Minibinder designs against the GntR C-terminal domain-containing protein from Ferrovibrio sp.

Target sequence: MLRILLESQAAGLAAERATPAQVARLRALTDQMHALITEKPHNYLMDLQVANNGFHEVLLEASASPRLVQITENLLDAPLLNGGFYVYSHEDMLRSVHHHRDIILAIENRDAELAKHAMKTHLRASYHTLIQGHSSKDAE

Starting binder sequence: SKEELQKKIDQTREYMGDVKEGYEKKKEELKKSKDPEERKELKRILRRYRQGYAFLEMLLELYLKMQ

Predicted structure:
């Protein structure tokens, strides 16, 4: 709950403050995630986790708010957040990539409100995917 | 179903082996690296590997208790 608020605010600030280089980094990391999900090289789920963490770290940097970065960084180090893709379906992984692209769109257009809402949607959807992923796949 | 649970257990163990293998490879890269910024990034990646392994340990424990 606190993480969703803090990261949503960071996305809004990033929409106002991100440099072109930071936007390019966000895009590159998202494209890397998409390629990993599509090509599925050996151990790609760990690479996917690393790329996803990188996306959120660049976004926090782009918020240009040192206090927000420090508080949010500690919350992002939780083990639960660093292994979720192992219970994601292929479709859930693609949904996460599309969420990242929506956040980038908002930042590119300097739309702080859209960025906050897109990040909130992404994080809330991620929570439900994590809770349902290990239990719901049994039936299908 | 018991069959699907066993598949999850087996898959989780396989993932843990893959993560451990990847961790050791990154650890060797860190030993060879002299660039401070590269070393900092490798240390961050290694921390993520440890956290991912810890998640898989918790997941495996959960599945074994459901048997």
């Amino acid at each position: 709950m606190l993480r969703i608020l803090l990261e949503s605010q960071a996305a809004g600030l990033a929409a106002e403050r991100a440099t072109p280089a930071q936007v390019a980094r966000l895009r590159a990391l998202t494209d890397q995630m998409h390629a990993l999900i599509t090509e599925k090289p050996h151990n790609y789920l760990m690479d996917l986790q690393v790329a996803n963490n990188g996306f959120h770290e660049v976004l926090l940097e782009a918020s240009a708010s040192p206090r927000l970065v420090q508080i949010t960084e500690n919350l992002l180090d939780a083990p639960l957040l660093n292994g979720g893709f192992y219970v994601y379906s292929h479709e859930d992984m693609l949904r996460s990539v599309h969420h990242h692209r929506d956040i980038i769109l908002a930042i590119e257009n300097r739309d702080a409100e859209l960025a906050k809402h897109a990040m909130k949607t992404h994080l809330r959807a991620s929570y439900h995917t994590l809770i349902q992923g290990h239990s719901s796949k049994d039936a299908e | 179903s018991k069959e699907e649970l066993q598949k999850k257990i087996d898959q989780t163990r396989e993932y843990m082996g893959d993560v451990k293998e990847g961790y050791e490879k990154k650890k060797e890269e860190l030993k060879k690296s002299k660039d401070p910024e590269e070393r900092k990034e490798l240390k961050r990646i290694l921390r993520r590997y440890r956290q991912g392994y810890a998640f898989l340990e918790m997941l495996l424990e959960l599945y074994l208790k459901m048997q």

All structures and outcomes below were predicted computationally, and none was measured in an experiment.

1. The first design changed the starting binder by Lys8Ala, Asp18Ala and Phe55Ile. Lys8 had formed a salt bridge with target Asp138 and a hydrogen bond to the His134 backbone, while the Asp18 backbone had bonded to target Asn43. Phe55 had rested against target Leu80, Gly83, Tyr86 and Leu130. The complex was predicted to hold far less tightly, and no reliable binding arrangement emerged. Losing the aromatic ring or the salt bridge could have been responsible. The starting binder remained the current lead.

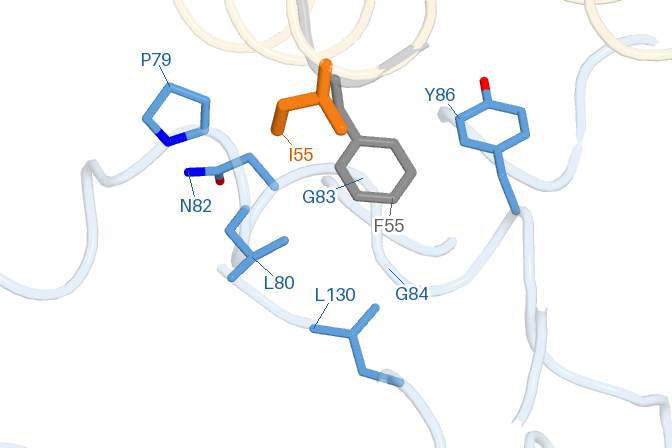
Phe55Ile laid onto the starting pose near target Leu80, Tyr86 and Leu130, with the old side chain gray, the new one orange and target residues blue. Each close-up shows one of several predicted models, with close polar atoms joined by dashes; the text counts only contacts that most of the models share.

2. Gly22Glu and Phe55Trp enlarged a glycine that had grazed target Asn43 and the ring beside target Gly83. So changed, the binder was expected to bind far less readily than the current lead, and it could not be placed with confidence. Tryptophan may have been too bulky so near the target helix, although the new glutamate could also have interfered.

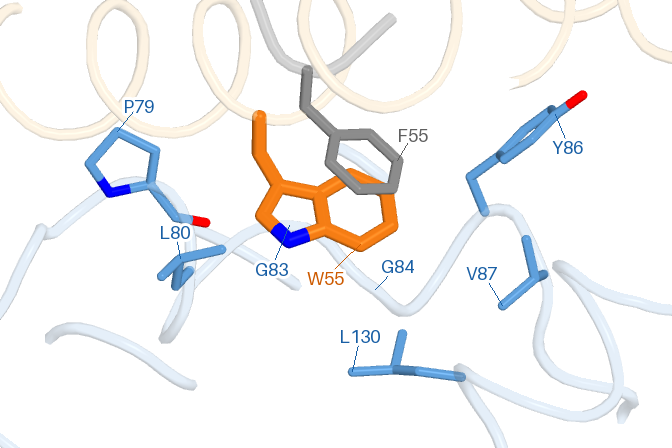
Phe55Trp among target Leu80, Gly83, Tyr86 and Leu130.

3. Tyr15Phe removed the hydroxyl from a ring lying against target Leu45 and Tyr86, and Leu62Arg replaced a residue that had just reached target His134. The pair made for a worse predicted binder. Phe15 kept only target Tyr86, Arg62 leaned on target His134, and binder Phe55 lost touch with target Leu130. Reduced hydrophobic packing may have outweighed the gains, which included a hydrogen bond from binder Lys8 to target Ser136.

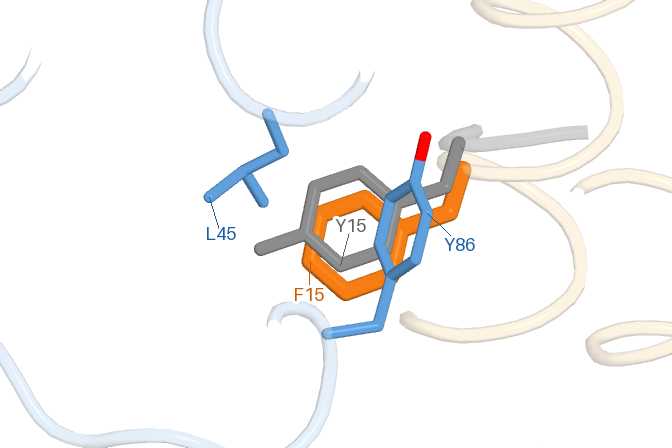
Tyr15Phe beside target Leu45 and Tyr86.

4. Tyr15Phe was next combined with Arg48Met and Gly52Lys. Arg48 had lain across target Val50 and Asn53 and paired its charge with Glu57 and Asp77, while Gly52 had skimmed target Asn82. With these changes, predicted affinity fell steeply, leaving no dependable pose. One possibility was that lysine found no room where glycine had allowed the helices to approach closely.

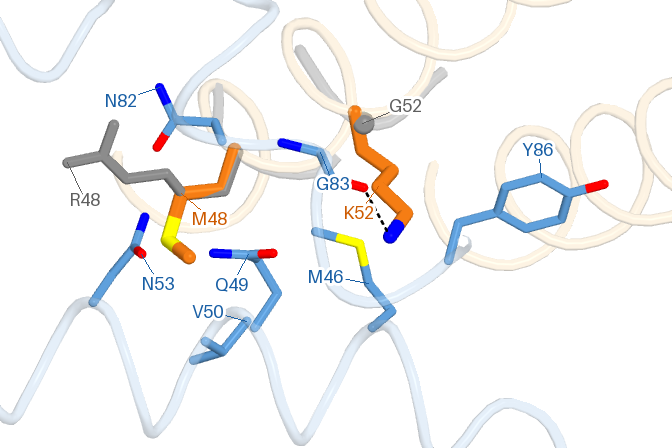
Arg48Met and Gly52Lys facing target Val50, Asn53, Asn82 and Tyr86.

5. Tyr15Asn, Tyr49Arg and Leu59Ser made the binding face more polar. Tyr15 had contacted target Leu45 and Tyr86, Tyr49 target Met46, and Leu59 target Val87. The modelled complex held about as tightly as that of the current lead, which was retained. Asn15 still met target Tyr86, Arg49 still met target Met46, and Ser59 hydrogen-bonded to target His134. That bond and new packing of binder Val19 on target Tyr86 may have offset the lost hydrophobic contact.

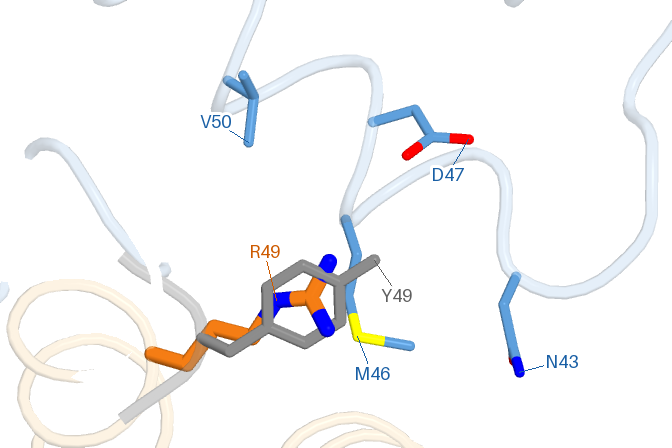
Tyr49Arg near target Met46, Asp47 and Val50.

6. Phe55Tyr and Leu56Tyr altered neighbouring binder residues that had both touched target Tyr86. Carrying both tyrosines, the binder was predicted to engage the target far less readily, and its position became uncertain. Burying a hydroxyl without a partner at position 55, or fitting a ring into the space of a leucine at 56, could have been costly.

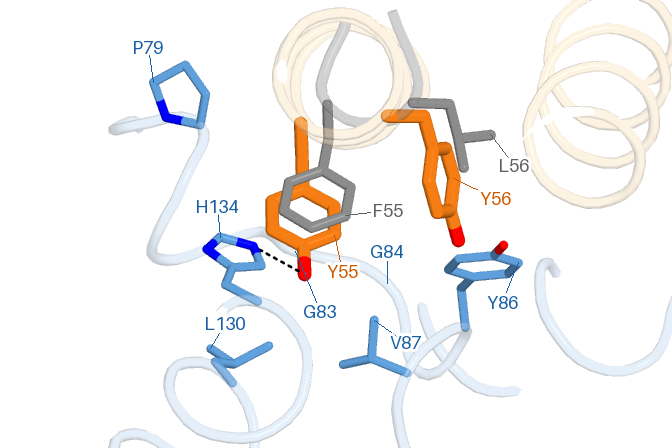
Phe55Tyr and Leu56Tyr with target Gly83, Tyr86, Val87 and Leu130.

7. Ile45Leu and Tyr49Phe changed residues that had rested on target Val50 and Met46, respectively. Against the target, they made for a worse binder in the prediction. Those contacts survived, and Phe49 also reached target Val50. However, packing was lost between binder Arg48 and target Asn53, binder Gln51 and target Asn82, and binder Phe55 and target Leu130. This suggested that even conservative replacements could disturb the fit further along the helix.

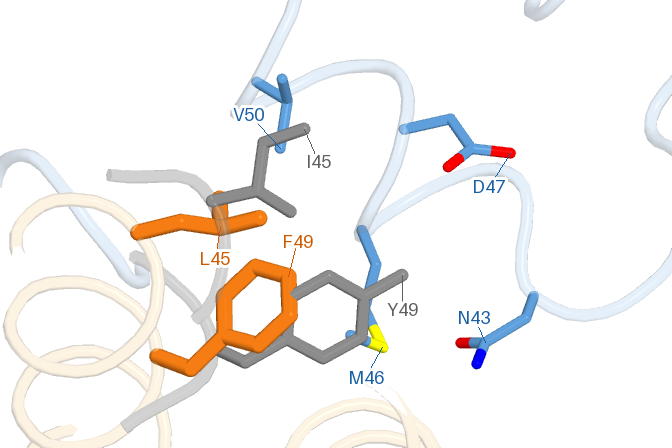
Tyr49Phe and Ile45Leu next to target Met46 and Val50.

8. Gln51Glu and Phe55Met came together. Gln51 had hydrogen-bonded to target Asn82 and the Asp77 backbone, one helical turn from the binder ring that covered target Leu80. With this pair, computed affinity dropped sharply, and no trustworthy complex was obtained. Glutamate probably could not donate a bond to that backbone and brought a negative charge close to target Asp77. Methionine also lacked the flat face of the ring.

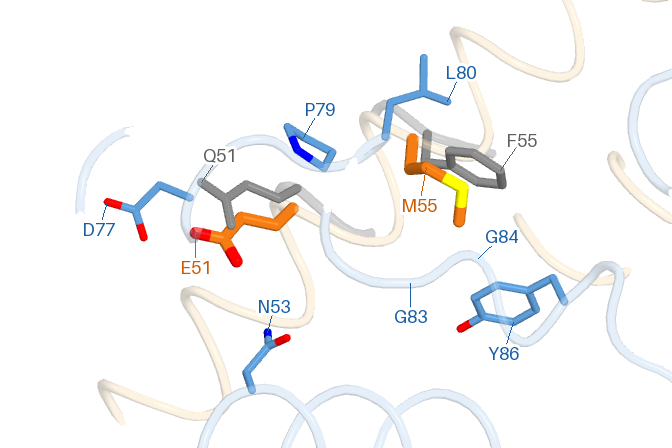
Phe55Met and Gln51Glu near target Asp77, Pro79, Leu80 and Tyr86.

9. This design carried Val19Ile, Ile45Pro and Leu62Met. Val19 had sat against target Met46 and Ile45 against target Val50, while Leu62 had brushed target His134. The complex was predicted to be far weaker than that of the current lead, and its geometry was unresolved. Proline was the likeliest cause, since it lacked the backbone hydrogen needed to continue the binder's second helix.

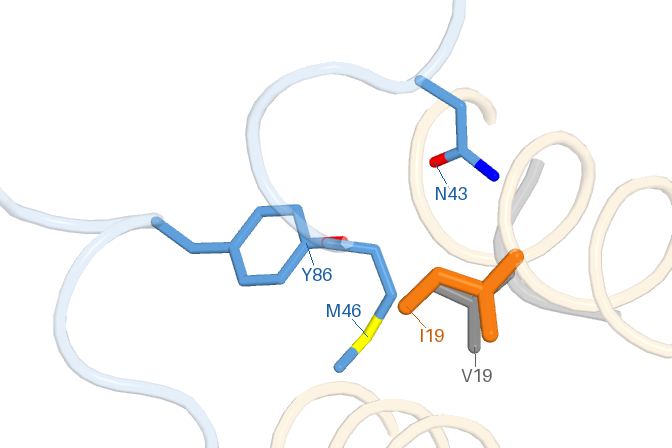
Val19Ile with target Asn43, Met46 and Tyr86.

10. Asp18Leu replaced the residue whose backbone had bonded to target Asn43, and Arg44His replaced a salt-bridge partner of target Glu57. The resulting binder was expected to bind much less readily and had no convincing placement. Histidine, shorter and mostly uncharged, may have been unable to sustain the arginine's polar contact, and leucine may have suited the polar target loop poorly.

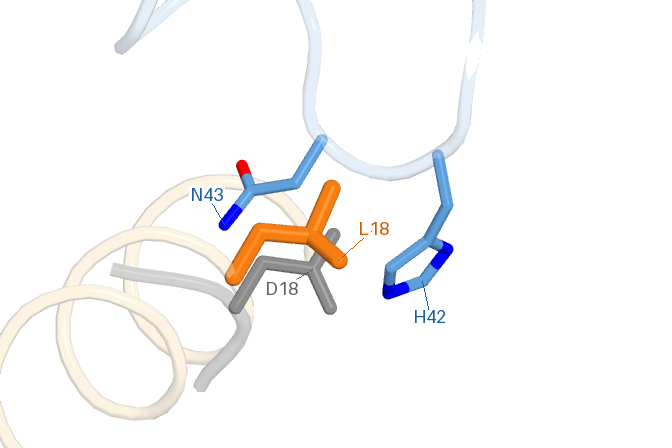
Asp18Leu beside target His42 and Asn43.

11. Glu21Thr, Phe55Ser and Tyr63Ser all shortened side chains. Glu21 had scarcely met target His42, Phe55 had filled the patch around target Leu80 and Leu130, and Tyr63 had leaned on target His134. Together they made for a far worse predicted binder, without a credible pose. Replacing both aromatic rings with serine probably removed too much nonpolar surface.

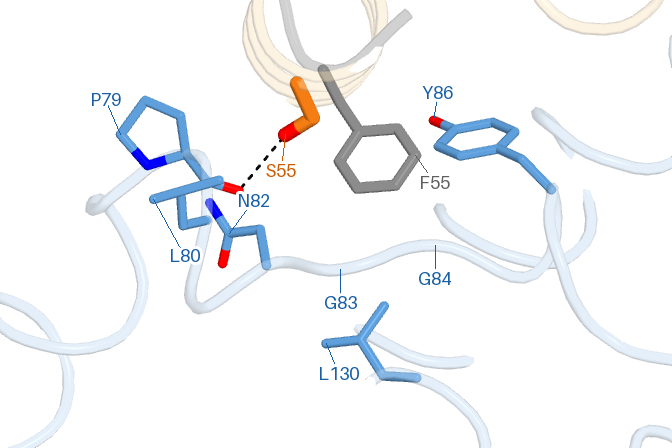
Phe55Ser among target Leu80, Gly83, Tyr86 and Leu130.

12. Glu4Gln and Glu21Gln neutralised acidic binder residues. Glu4 had lain against the similarly charged target Asp138, and Glu21 had been at the fringe of target His42. With these changes, predicted affinity stayed about where it was, and the current lead was kept. Each glutamine only grazed its partner, while binder Met58 gained contact with target Pro79. The repulsion at this edge apparently mattered little.

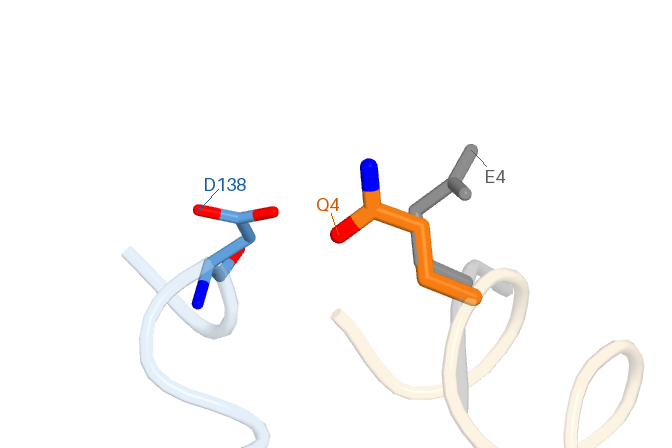
Glu4Gln next to target Asp138.

13. Lys8Arg and Phe55Arg replaced the lysine paired with target Asp138 and the ring set against target Leu80 and Tyr86. The complex was computed to hold far less tightly, and its contacts could not be assigned reliably. Because position 8 kept its charge, the more plausible cause was a charged side chain entering the hydrophobic site at position 55.

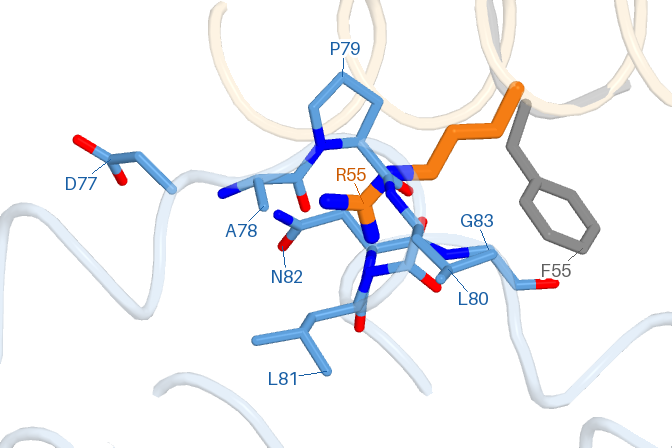
Phe55Arg laid onto the earlier design's pose near target Asp77, Pro79, Leu80 and Gly83.

14. Arg44Phe and Tyr63Phe changed the arginine paired with target Glu57 and the tyrosine resting on target His134. Bearing both, the binder was predicted to bind less readily. Phe44 spread over target Val50, Asn53 and Glu57, but Phe63 had no lasting contact and binder Phe55 again lost target Leu130. The added packing seemingly did not repay these losses and that of the polar interaction at position 44.

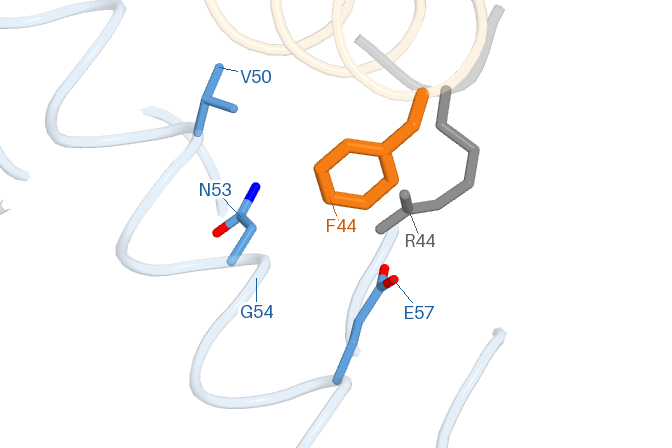
Arg44Phe facing target Val50, Asn53 and Glu57.

15. Ile45Val and Arg48Asn were applied, still to the starting binder. Both old residues had touched target Val50, and Arg48 had also met target Asn53 and formed salt bridges with Glu57 and Asp77. The pair made for a better predicted binder, which became the current lead. Val45 kept target Val50, and Asn48 kept target Val50 and Asn53 without the salt bridges. Binder Arg44 added packing against target Glu57. Shorter side chains may have let the helices fit together more comfortably, though neither change was tested alone.

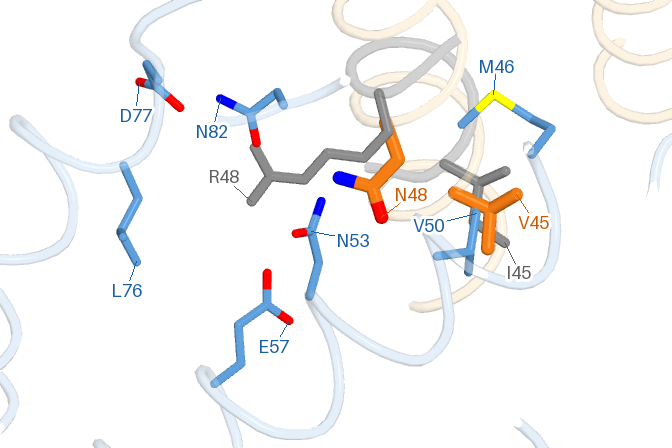
Arg48Asn and Ile45Val with target Val50, Asn53, Glu57 and Asp77.

16. Glu14Gln, Tyr49His and Gln51Asn were added to that lead. Glu14 had made no persistent contact, Tyr49 had touched target Met46, and Gln51 had hydrogen-bonded to target Asp77 while lying against Asn82. With these changes, predicted affinity rose, and all were carried forward. Gln14 remained without a stable partner, His49 kept target Met46, and Asn51 bonded to the target Asp77 backbone while retaining Asn82. Binder Arg44 traded its salt bridge for hydrogen bonds to target Asn53 and the Val50 backbone. This rearranged bonding may have helped, but no single change could be credited.

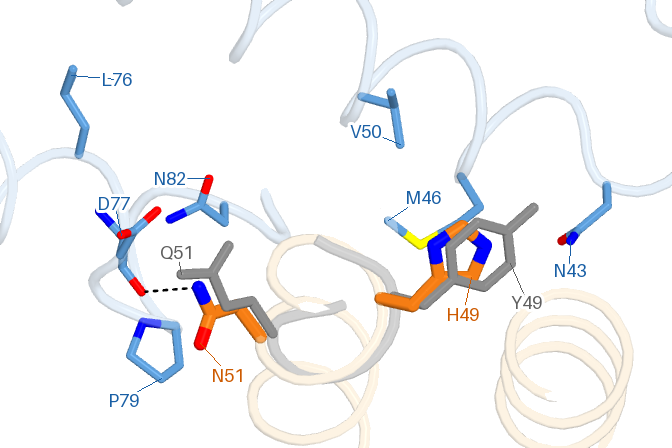
Gln51Asn and Tyr49His near target Met46, Asp77 and Asn82.

17. Leu56Thr and Leu62Ile replaced one leucine resting on target Tyr86 and another marginally touching target His134. The modelled complex held far less tightly than that of the current lead, so both changes were dropped. Thr56 still touched target Tyr86, but the binder moved, bringing its Gln11 and Thr12 onto that ring. Binder Tyr15 lost target Leu45, and binder Asp18 lost its bond to target Asn43. Leucine's size and shape at position 56 may have been needed to keep the binder seated.

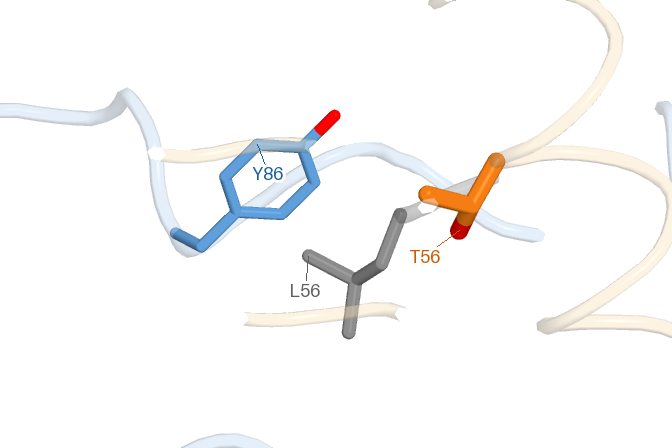
Leu56Thr beside target Tyr86.

18. Gly22Ser and Asn48Val were made on design 16. Gly22 had lightly touched target Asn43, while Asn48 had contacted target Val50 and hydrogen-bonded to Asn53. The binder was now predicted to bind more readily and became the current lead. Ser22 stayed peripheral, whereas Val48 gave up the hydrogen bond and nestled among target Met46, Gln49, Val50, Asn53 and Asn82. Broader packing by a compact nonpolar side chain was the likely reason, although a contribution from the serine was not excluded.

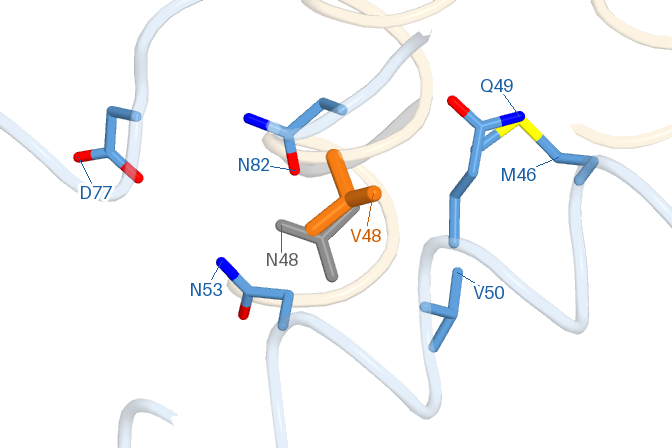
Asn48Val among target Met46, Gln49, Val50, Asn53 and Asn82.

Design 18 was the best overall and was predicted to bind far better than the start, in a confidently modelled complex. It carried Glu14Gln, Gly22Ser, Ile45Val, Arg48Val, Tyr49His and Gln51Asn.

Final binder sequence: SKEELQKKIDQTRQYMGDVKESYEKKKEELKKSKDPEERKELKRVLRVHRNGYAFLEMLLELYLKMQ

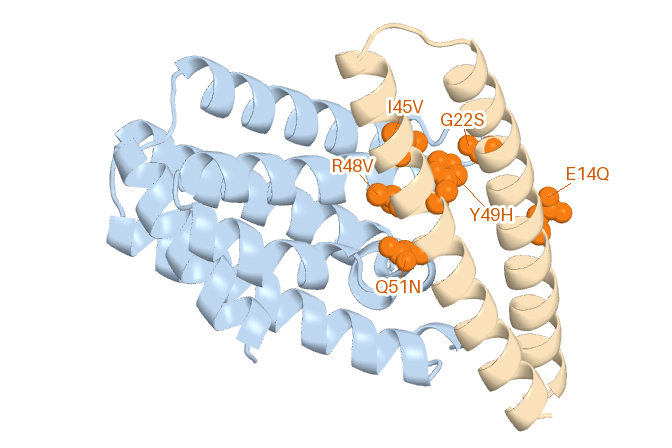
The whole final complex, with the target pale blue, the binder pale orange and side chains that differ from the start shown as orange spheres.

The predictions favoured a hydrophobic centre on the binder's second helix. Phe55 lay against target Pro79, Leu80, Gly83, Tyr86, Val87 and Leu130, with binder Leu56 alongside on target Tyr86. Every design that replaced either residue fared far worse, though always with other changes present. Earlier in that helix, compact side chains were preferred: valines at 45 and 48 around target Val50, and a neutral hydrogen-bond donor, asparagine, at 51 facing the target Asp77 backbone. Beside them, binder Arg44 supplied hydrogen bonds and binder Arg47 paired with target Glu57 and Asp77.

On the first helix, binder Tyr15, Asp18 and Val19 covered the target stretch from His42 to Met46. Binder positions 15, 49 and 59 together tolerated polar replacements, and removing the charges at 4 and 21 made little difference. The predictions argued against designs that resized or added polarity at 55 or 56, put an acid at 51 or lysine at 52, gave up arginine at 44, or placed proline within the second helix.